Biochemist: The surface our binder covers is a run of exposed strands, with a neighbouring helix and loops, on a CheW-like domain-containing protein from Bacillaceae.

The target sequence is: MNDKFLLFDIKKSMYGMGIQNVVSIEKVTEASPFPNMPEYVVGMVQIRGQIIVVIDMSSLLYNNSSQIDNDTRFILVERNETVIALMVERANEIINIEENEIKPVHSIETGTETFIIGAALEENRIITILDIEKLLTSLQDIDAIRREIAEQNNEYINEK

The starting design, a 73-residue minibinder, is: MKKTYYILIFLRANGKYSVFLLEQNPAKKTKFRLRFTVQVRPKELEDTLKNILDNLPDDDEVHFEFYIDPKLQ

Here is the predicted structure of the unmutated complex.
């Protein structure tokens, strides 16, 4: 198991995910809006011939969109054979965290605990470790998002 | 000052490679700055790695780590 975690910022808070879940990290590009999607869906982008949905993590976790600047990044992750872009405020640091350094966090009152693996302390910083697959699976709209990604990629590739 | 780099190479389930260039913090071996990421096809991997190495100083230490997606096992 890889012990390296990508650190990323969302609304003044630091988060981590296992680097093995990261397909790549891209500079942001303008997303094409799409109707009838949740507010946390920014739109769709094309990256290396693939149509990808962009999720604003600030909107998803805090119901409040972030400002895009030179530090903003797309973290590309794979879910159920589909690549999704997570838009975050910064993603340029990686640290080693051993499994026994992650303290489990269980809270039944917020709903965030289903996708929080735990927290790690690093140089007086608290890093919330996320299970990105559980986060995305917990979305009520995930089936609709998956269907739209598949339709857009079929239309793009097949020119239908 | 001499730097230590890690090049992580992940073979993904879709057959492509994810390549990460990490610069190790000289004061804290557990910390890295992400310098570069790219996903490439297998036939592009050699040229990609050569390009990365050509842009690093000759005296710097470079480590390689190779990982295979568990779904391919």
């Amino acid at each position: 198991m890889n012990d390296k975690f990508l650190l990323f910022d969302i609304k003044k808070s630091m988060y981590g995910m296992g680097i093995q879940n990261v397909v790549s990290i891209e500079k942001v590009t303008e997303a094409s809006p799409f109707p009838n999607m949740p507010e946390y869906v920014v739109g769709m982008v094309q990256i290396r011939g693939q149509i990808i949905v962009v999720i604003d993590m600030s909107s998803l976790l805090y119901n409040n969109s972030s400002q895009i600047d030179n530090d903003t990044r797309f973290i590309l992750v794979e879910r159920n054979e589909t690549v999704i872009a997570l838009m975050v405020e910064r993603a340029n640091e990686i640290i080693n965290i051993e499994e026994n350094e992650i303290k489990p966090v269980h809270s039944i009152e917020t709903g965030t605990e289903t996708f929080i693996i735990g927290a790690a302390l690093e140089e007086n910083r608290i890093i919330t470790i996320l299970d990105i697959e559980k986060l995305l699976t917990s979305l009520q709209d995930i089936d609709a998002i998956r269907r739209e990604i598949a339709e857009q990629n079929n239309e793009y590739i097949n020119e239908k | 000052m001499k730097k230590t780099y890690y090049i992580l190479i992940f073979l993904r389930a879709n057959g492509k490679y994810s390549v990460f260039l990490l610069e190790q913090n000289p004061a804290k071996k557990t910390k890295f700055r992400l310098r570069f990421t790219v996903q490439v096809r297998p036939k592009e991997l050699e040229d990609t790695l050569k390009n990365i190495l050509d842009n690093l100083p000759d005296d710097d230490e470079v480590h390689f780590e190779f990982y295979i997606d568990p779904k391919l096992q």

Structural biologist: The binder's third strand pairs with the target's backbone along N92, I94 and N96, while its first and second strands lie against target residues I19 to V23. All structures and binding effects here come from computation rather than measurement. Each round compares one replacement in the binder with the template, the best design so far.

Biochemist: Does E65D cost us anything in binding to the target?

Structural biologist: No, predicted binding holds, and the template stays. E65, on the binder's fourth strand, forms a salt bridge with target K4. The shorter aspartate keeps the charge but finds no lasting partner, so that bridge seems dispensable.

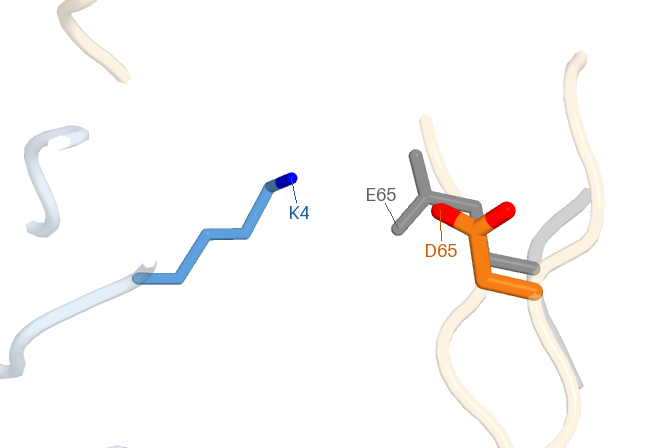
E65D near target K4, with the old side chain in gray, the new one in orange and the target in blue. These views use one predicted model apiece and draw its polar contacts as dashes; a bond that most other predictions lack is treated as absent in the text.

Biochemist: Suppose the template acquires T37N. Which way would binding move?

Structural biologist: Upward, by the prediction, so N37 enters the template. On the third strand, threonine and asparagine both rest against target I25 and hydrogen-bond to its backbone. The amide may suit that bond's geometry better, but the unchanged contacts don't explain the gain.

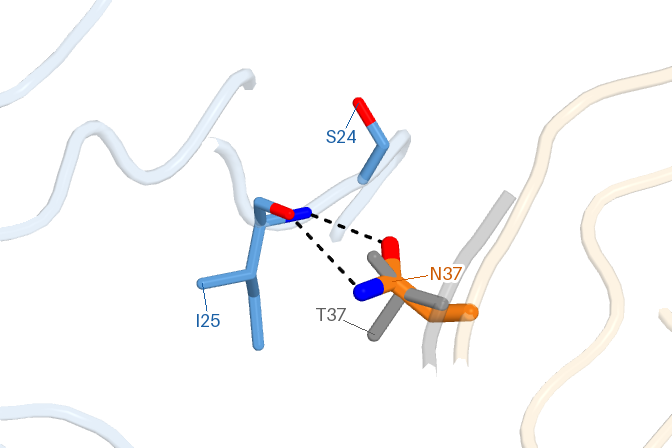
T37N beside target S24 and I25.

Biochemist: Briefly, L8Y and binding?

Structural biologist: It impairs predicted binding severely. L8, on the first strand, sits against target K4 and I19. Tyrosine stays on K4 and adds a hydrogen bond to it, but leaves I19. A polar bond is apparently a poor trade for that hydrophobic contact.

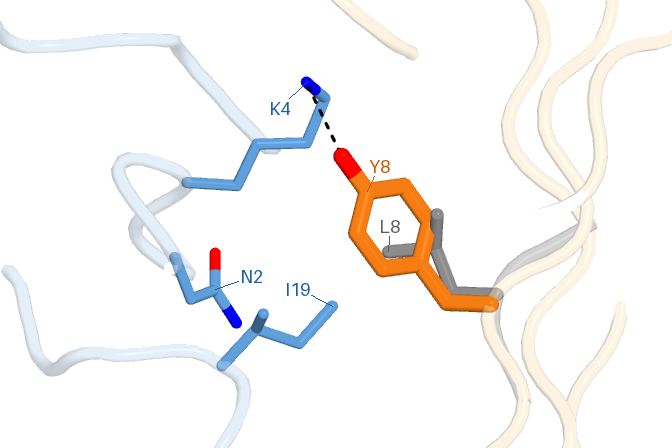
L8Y among target N2, K4 and I19.

Biochemist: Do we pay anything for N37I?

Structural biologist: Yes, a great deal of predicted binding is lost. Isoleucine spreads over target V22 through I25, but its side chain cannot hydrogen-bond to the I25 backbone. Binder L8 also loses target I19, and binder F20 loses V22. Since threonine and asparagine both make that bond, I infer that it helps seat the binder.

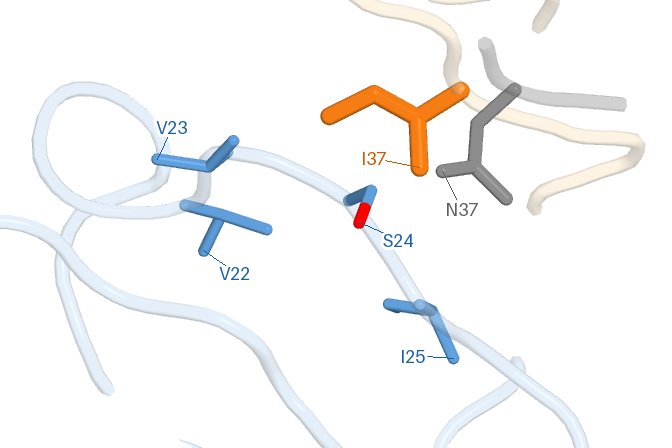
N37I along target V22, V23, S24 and I25.

Biochemist: If the template took on R33E, where would binding go?

Structural biologist: Probably nowhere; the prediction stays flat and we keep arginine. This third-strand position only grazes target N92 with either residue, which may be why reversing the charge is tolerated. Binder K31 picks up contact with target E123, to no evident benefit.

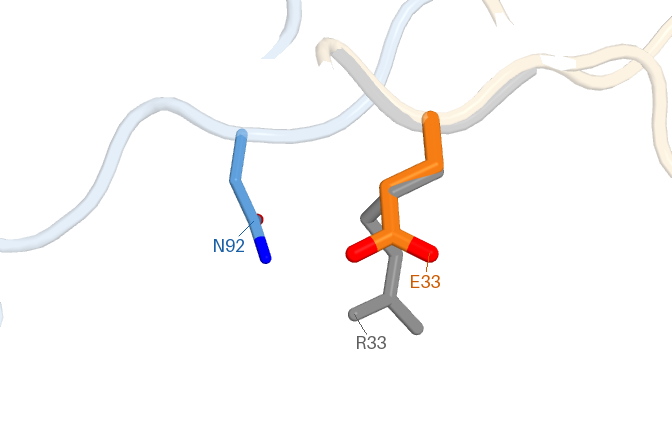
R33E near target N92.

Biochemist: In short, what does K31Y do to binding?

Structural biologist: Essentially nothing in the model, so lysine stays. K31, on the third strand, forms salt bridges with target E93 and E123 and lies against I95, though it is also near the positive R125. Tyrosine gives up both attraction and repulsion and leans on E93 and I95. Those changes may cancel out.

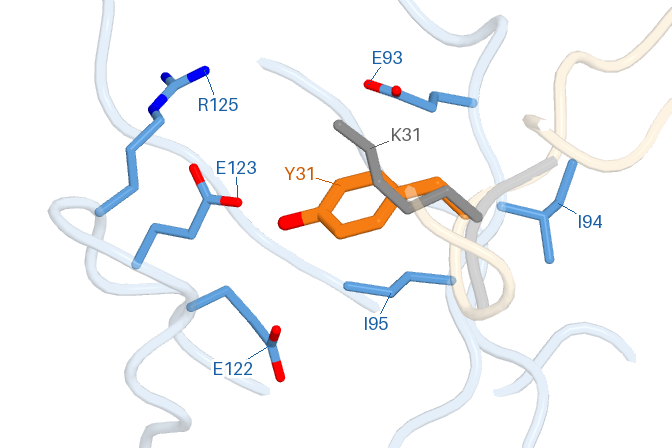
K31Y with target E93, I94, I95, E122, E123 and R125.

Biochemist: Is there a price in binding for R33A?

Structural biologist: None is predicted, nor any gain, and the template is unchanged. Alanine brushes target N92 as lightly as arginine does. With positive, negative and small side chains faring alike, this side chain seems to contribute little.

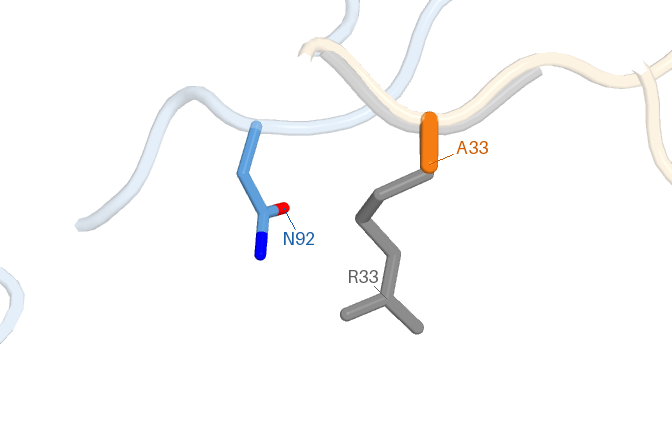
R33A near target N92.

Biochemist: Imagine the template with F32L. Which direction does binding take?

Structural biologist: Downward, the model says. Leucine preserves this third-strand position's backbone pairing with target I94, and still touches K4 and I94. However, binder L22 loses its contact with K4. The larger, flat ring probably fills this space better and supports its neighbour.

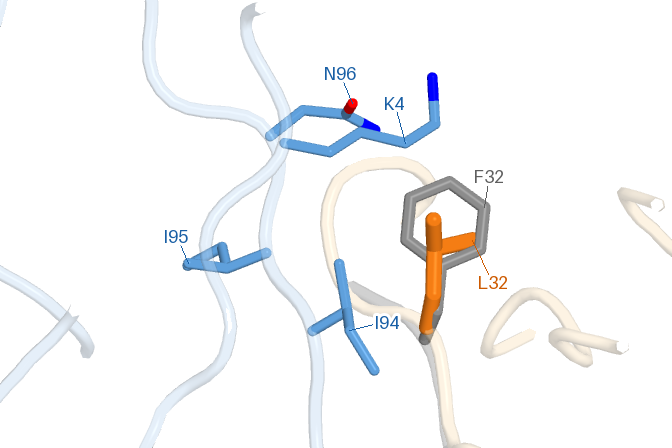
F32L with target K4, I94, I95 and N96.

Biochemist: Quickly, F20N and binding?

Structural biologist: Predicted binding falls sharply. F20, on the second strand, covers target I19 and V22, whereas the small, polar asparagine holds no stable contact. Binder L34 also stops resting on target N92, and binder N37 on I25, suggesting that the ring steadies the wider interface.

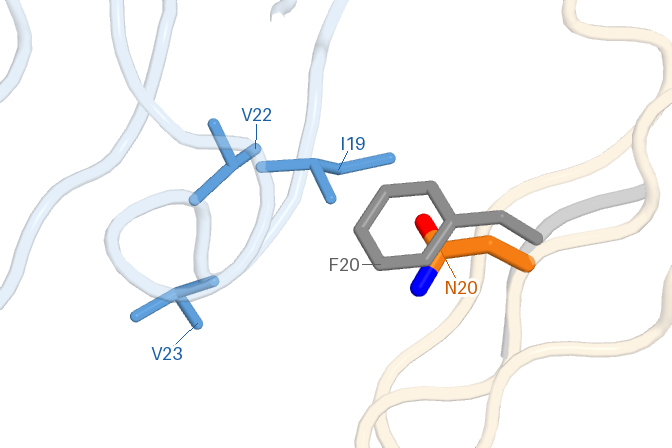
F20N facing target I19, V22 and V23.

Biochemist: Does R12F cost us any binding?

Structural biologist: Yes, the predicted loss is large. From the first strand, R12 hydrogen-bonds to the target backbone at Q20 and V22. Phenylalanine has no side-chain donor and settles against target V23 and E78 instead, while binder Q39 also meets V23. That new packing apparently cannot replace the hydrogen bonds.

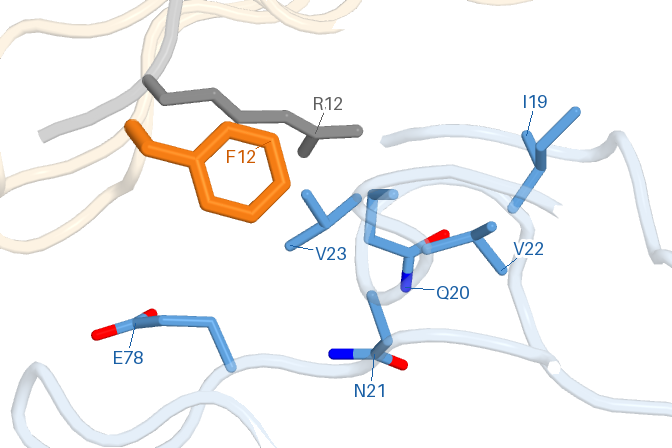
R12F with target I19 through V23 and E78.

Biochemist: And were the template to carry R12L, which way would binding shift?

Structural biologist: Steeply downward in the prediction. Leucine loses arginine's backbone bonds and hardly reaches target Q20. Binder S18 loses its bond to target V23, and binder L34 its pairing with N92. New contacts appear, including a salt bridge from binder K71 to target E133, but both hydrophobic replacements suggest that arginine's reach and donors matter.

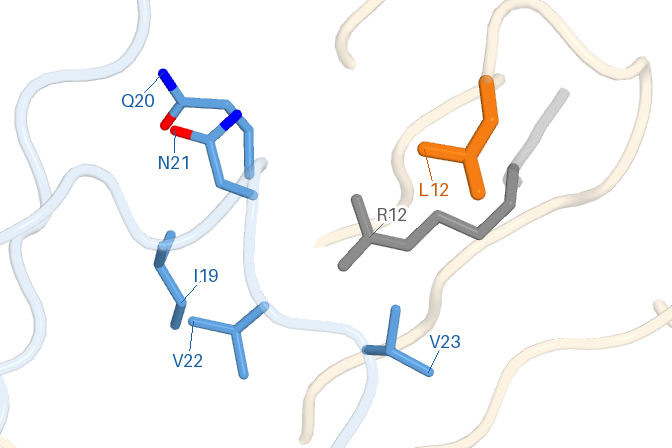
R12L with target I19 through V23.

Biochemist: In brief, the effect of F20V on binding?

Structural biologist: It is predicted to be much weaker. Valine is hydrophobic but short: it only skims target I19 and misses V22, both of which phenylalanine covers. Binder L8 loses I19 too, and binder N37 its bond to the I25 backbone. Hydrophobicity without size seems insufficient.

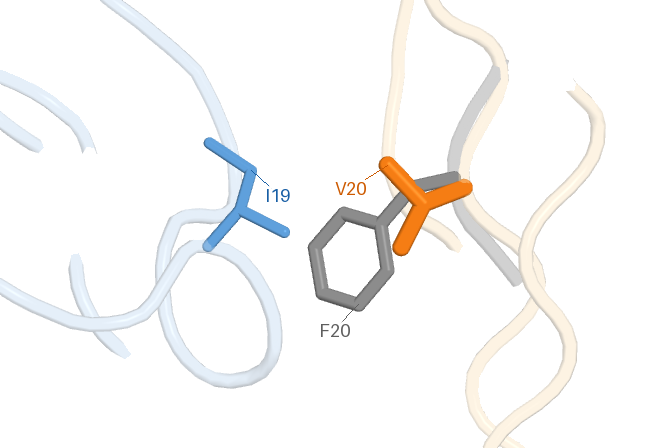
F20V near target I19, with the old binder laid onto the new pose.

Biochemist: Do we give up any binding with F20Y?

Structural biologist: Yes, the model has it dropping heavily. Tyrosine keeps the ring against target I19 and V22 and adds hydrogen bonds to their backbone, so the contacts don't explain the loss. Burying a hydroxyl may cost more than those bonds return. F20 stays.

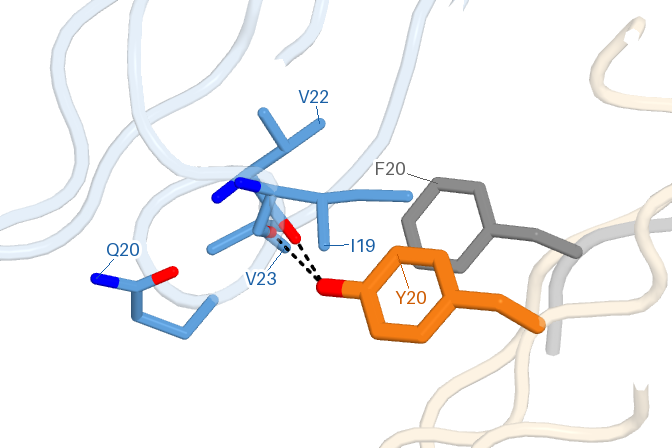
F20Y with target I19, Q20, V22 and V23.

Biochemist: Say the template picks up K28Y. Where does binding head?

Structural biologist: Down, according to the prediction. K28 sits in a binder loop and forms salt bridges with target E122 and E123. Uncharged tyrosine scarcely meets E123, and although binder K31 gains contact there, this acidic patch seems to prefer the positive charge.

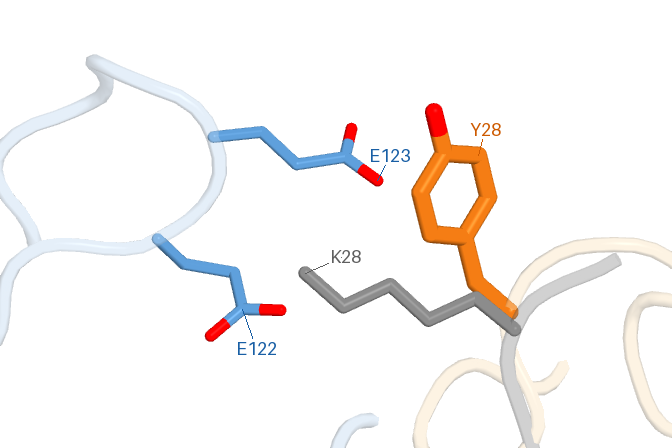
K28Y near target E122 and E123.

Biochemist: Briefly, how does L22F affect binding?

Structural biologist: It weakens predicted binding. L22, on the second strand, fits against target K4 and I94. Phenylalanine keeps I94 but trades K4 for I19, while binder L8 loses I19. The bulkier ring may be crowding out its neighbour.

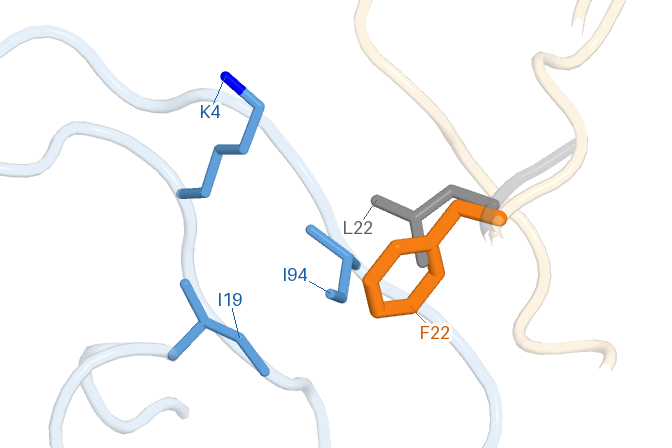
L22F among target K4, I19 and I94.

Biochemist: Would K28F cost us binding?

Structural biologist: Yes, a large amount by the model. Like tyrosine, phenylalanine forfeits the salt bridges to target E122 and E123 and only brushes the latter. Binder K31 gains a bridge to E122 without rescuing it. Lost charge fits both results, though the contacts don't show why this ring fares worse.

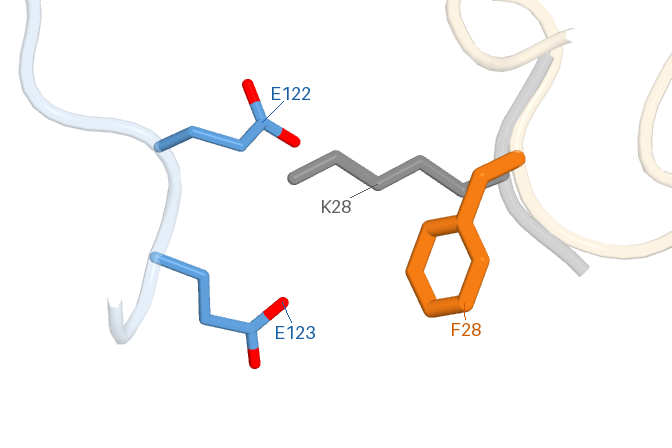
K28F near target E122 and E123.

Biochemist: If the template gained F10H, which way would binding go?

Structural biologist: Upward, as computed, and H10 joins N37 in the template. On the first strand, histidine lies against target I19 and Q20 just as phenylalanine does, and binder Y67 now rests on Q20 as well. A smaller, more polar ring may suit the glutamine and leave room for Y67.

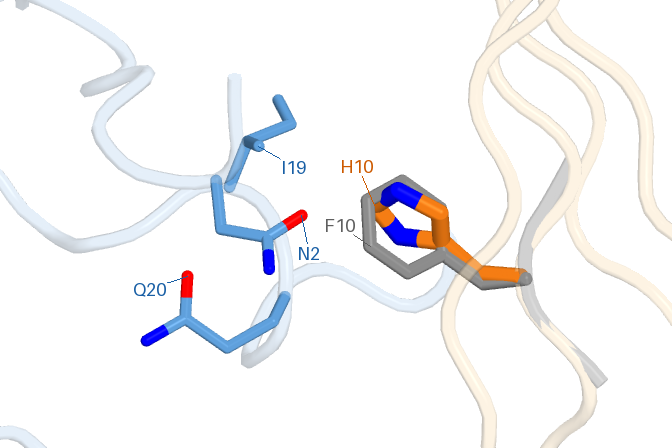
F10H with target N2, I19 and Q20.

Biochemist: K31R and binding?

Structural biologist: No real effect is predicted, so K31 remains. Arginine keeps the salt bridge to target E93 and the contact with I95, but swaps E123 for E122, while binder K28 settles against E123. The acidic patch seems to accept either positive side chain.

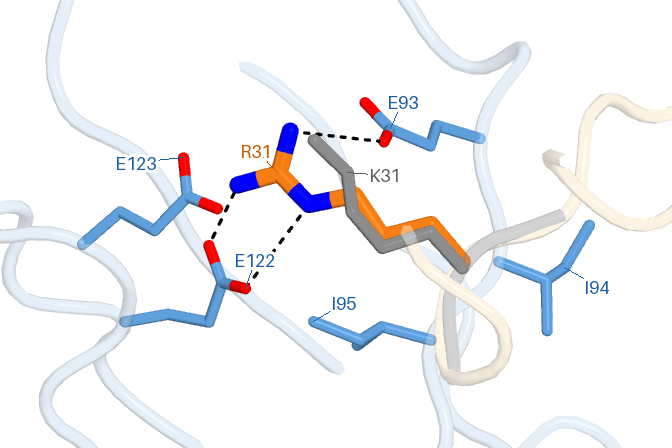
K31R with target E93, I94, I95, E122 and E123.

Biochemist: Which design comes out best overall?

Structural biologist: The one carrying T37N and F10H. It is predicted to bind better than the starting design, with a confidently modelled interface.

Its sequence is: MKKTYYILIHLRANGKYSVFLLEQNPAKKTKFRLRFNVQVRPKELEDTLKNILDNLPDDDEVHFEFYIDPKLQ

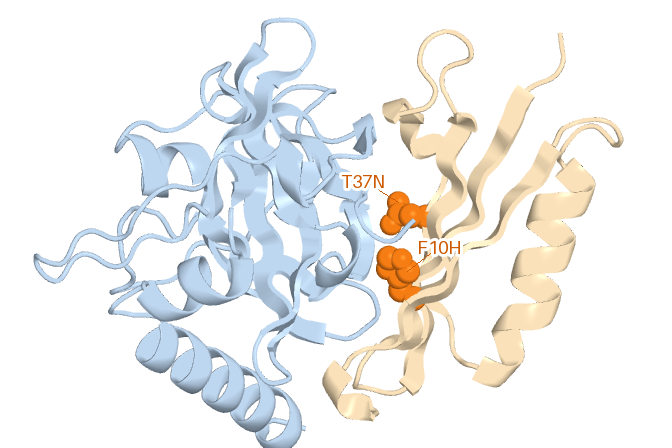
The whole final complex, with the target in pale blue, the binder in pale orange and the side chains changed by F10H and T37N as orange spheres.

Biochemist: So what does this target want from a binder?

Structural biologist: The predictions favor a paired strand flanked by closely fitted side chains. Binder T30, F32 and L34 pair with the backbone of target N96, I94 and N92. Around target K4, I19, V22 and I94, the preferred binder residues are leucine at 8 and 22 and phenylalanine at 20 and 32. Binder position 10, beside target Q20, does better with the more polar ring of histidine.

They also favor side chains that hydrogen-bond to the target's backbone, namely binder R12 to Q20 and V22 and binder N37 to I25, along with a positive charge at binder 28 facing target E122 and E123. Binder positions 31, 33 and 65 tolerate the replacements tried.

What they disfavor is putting hydrophobic residues at binder 12 or 37, aromatic rings at 8, 22 or 28, or smaller side chains at 20 or 32. Even an added hydroxyl at 20 is predicted to weaken binding greatly, despite the hydrogen bonds it brings.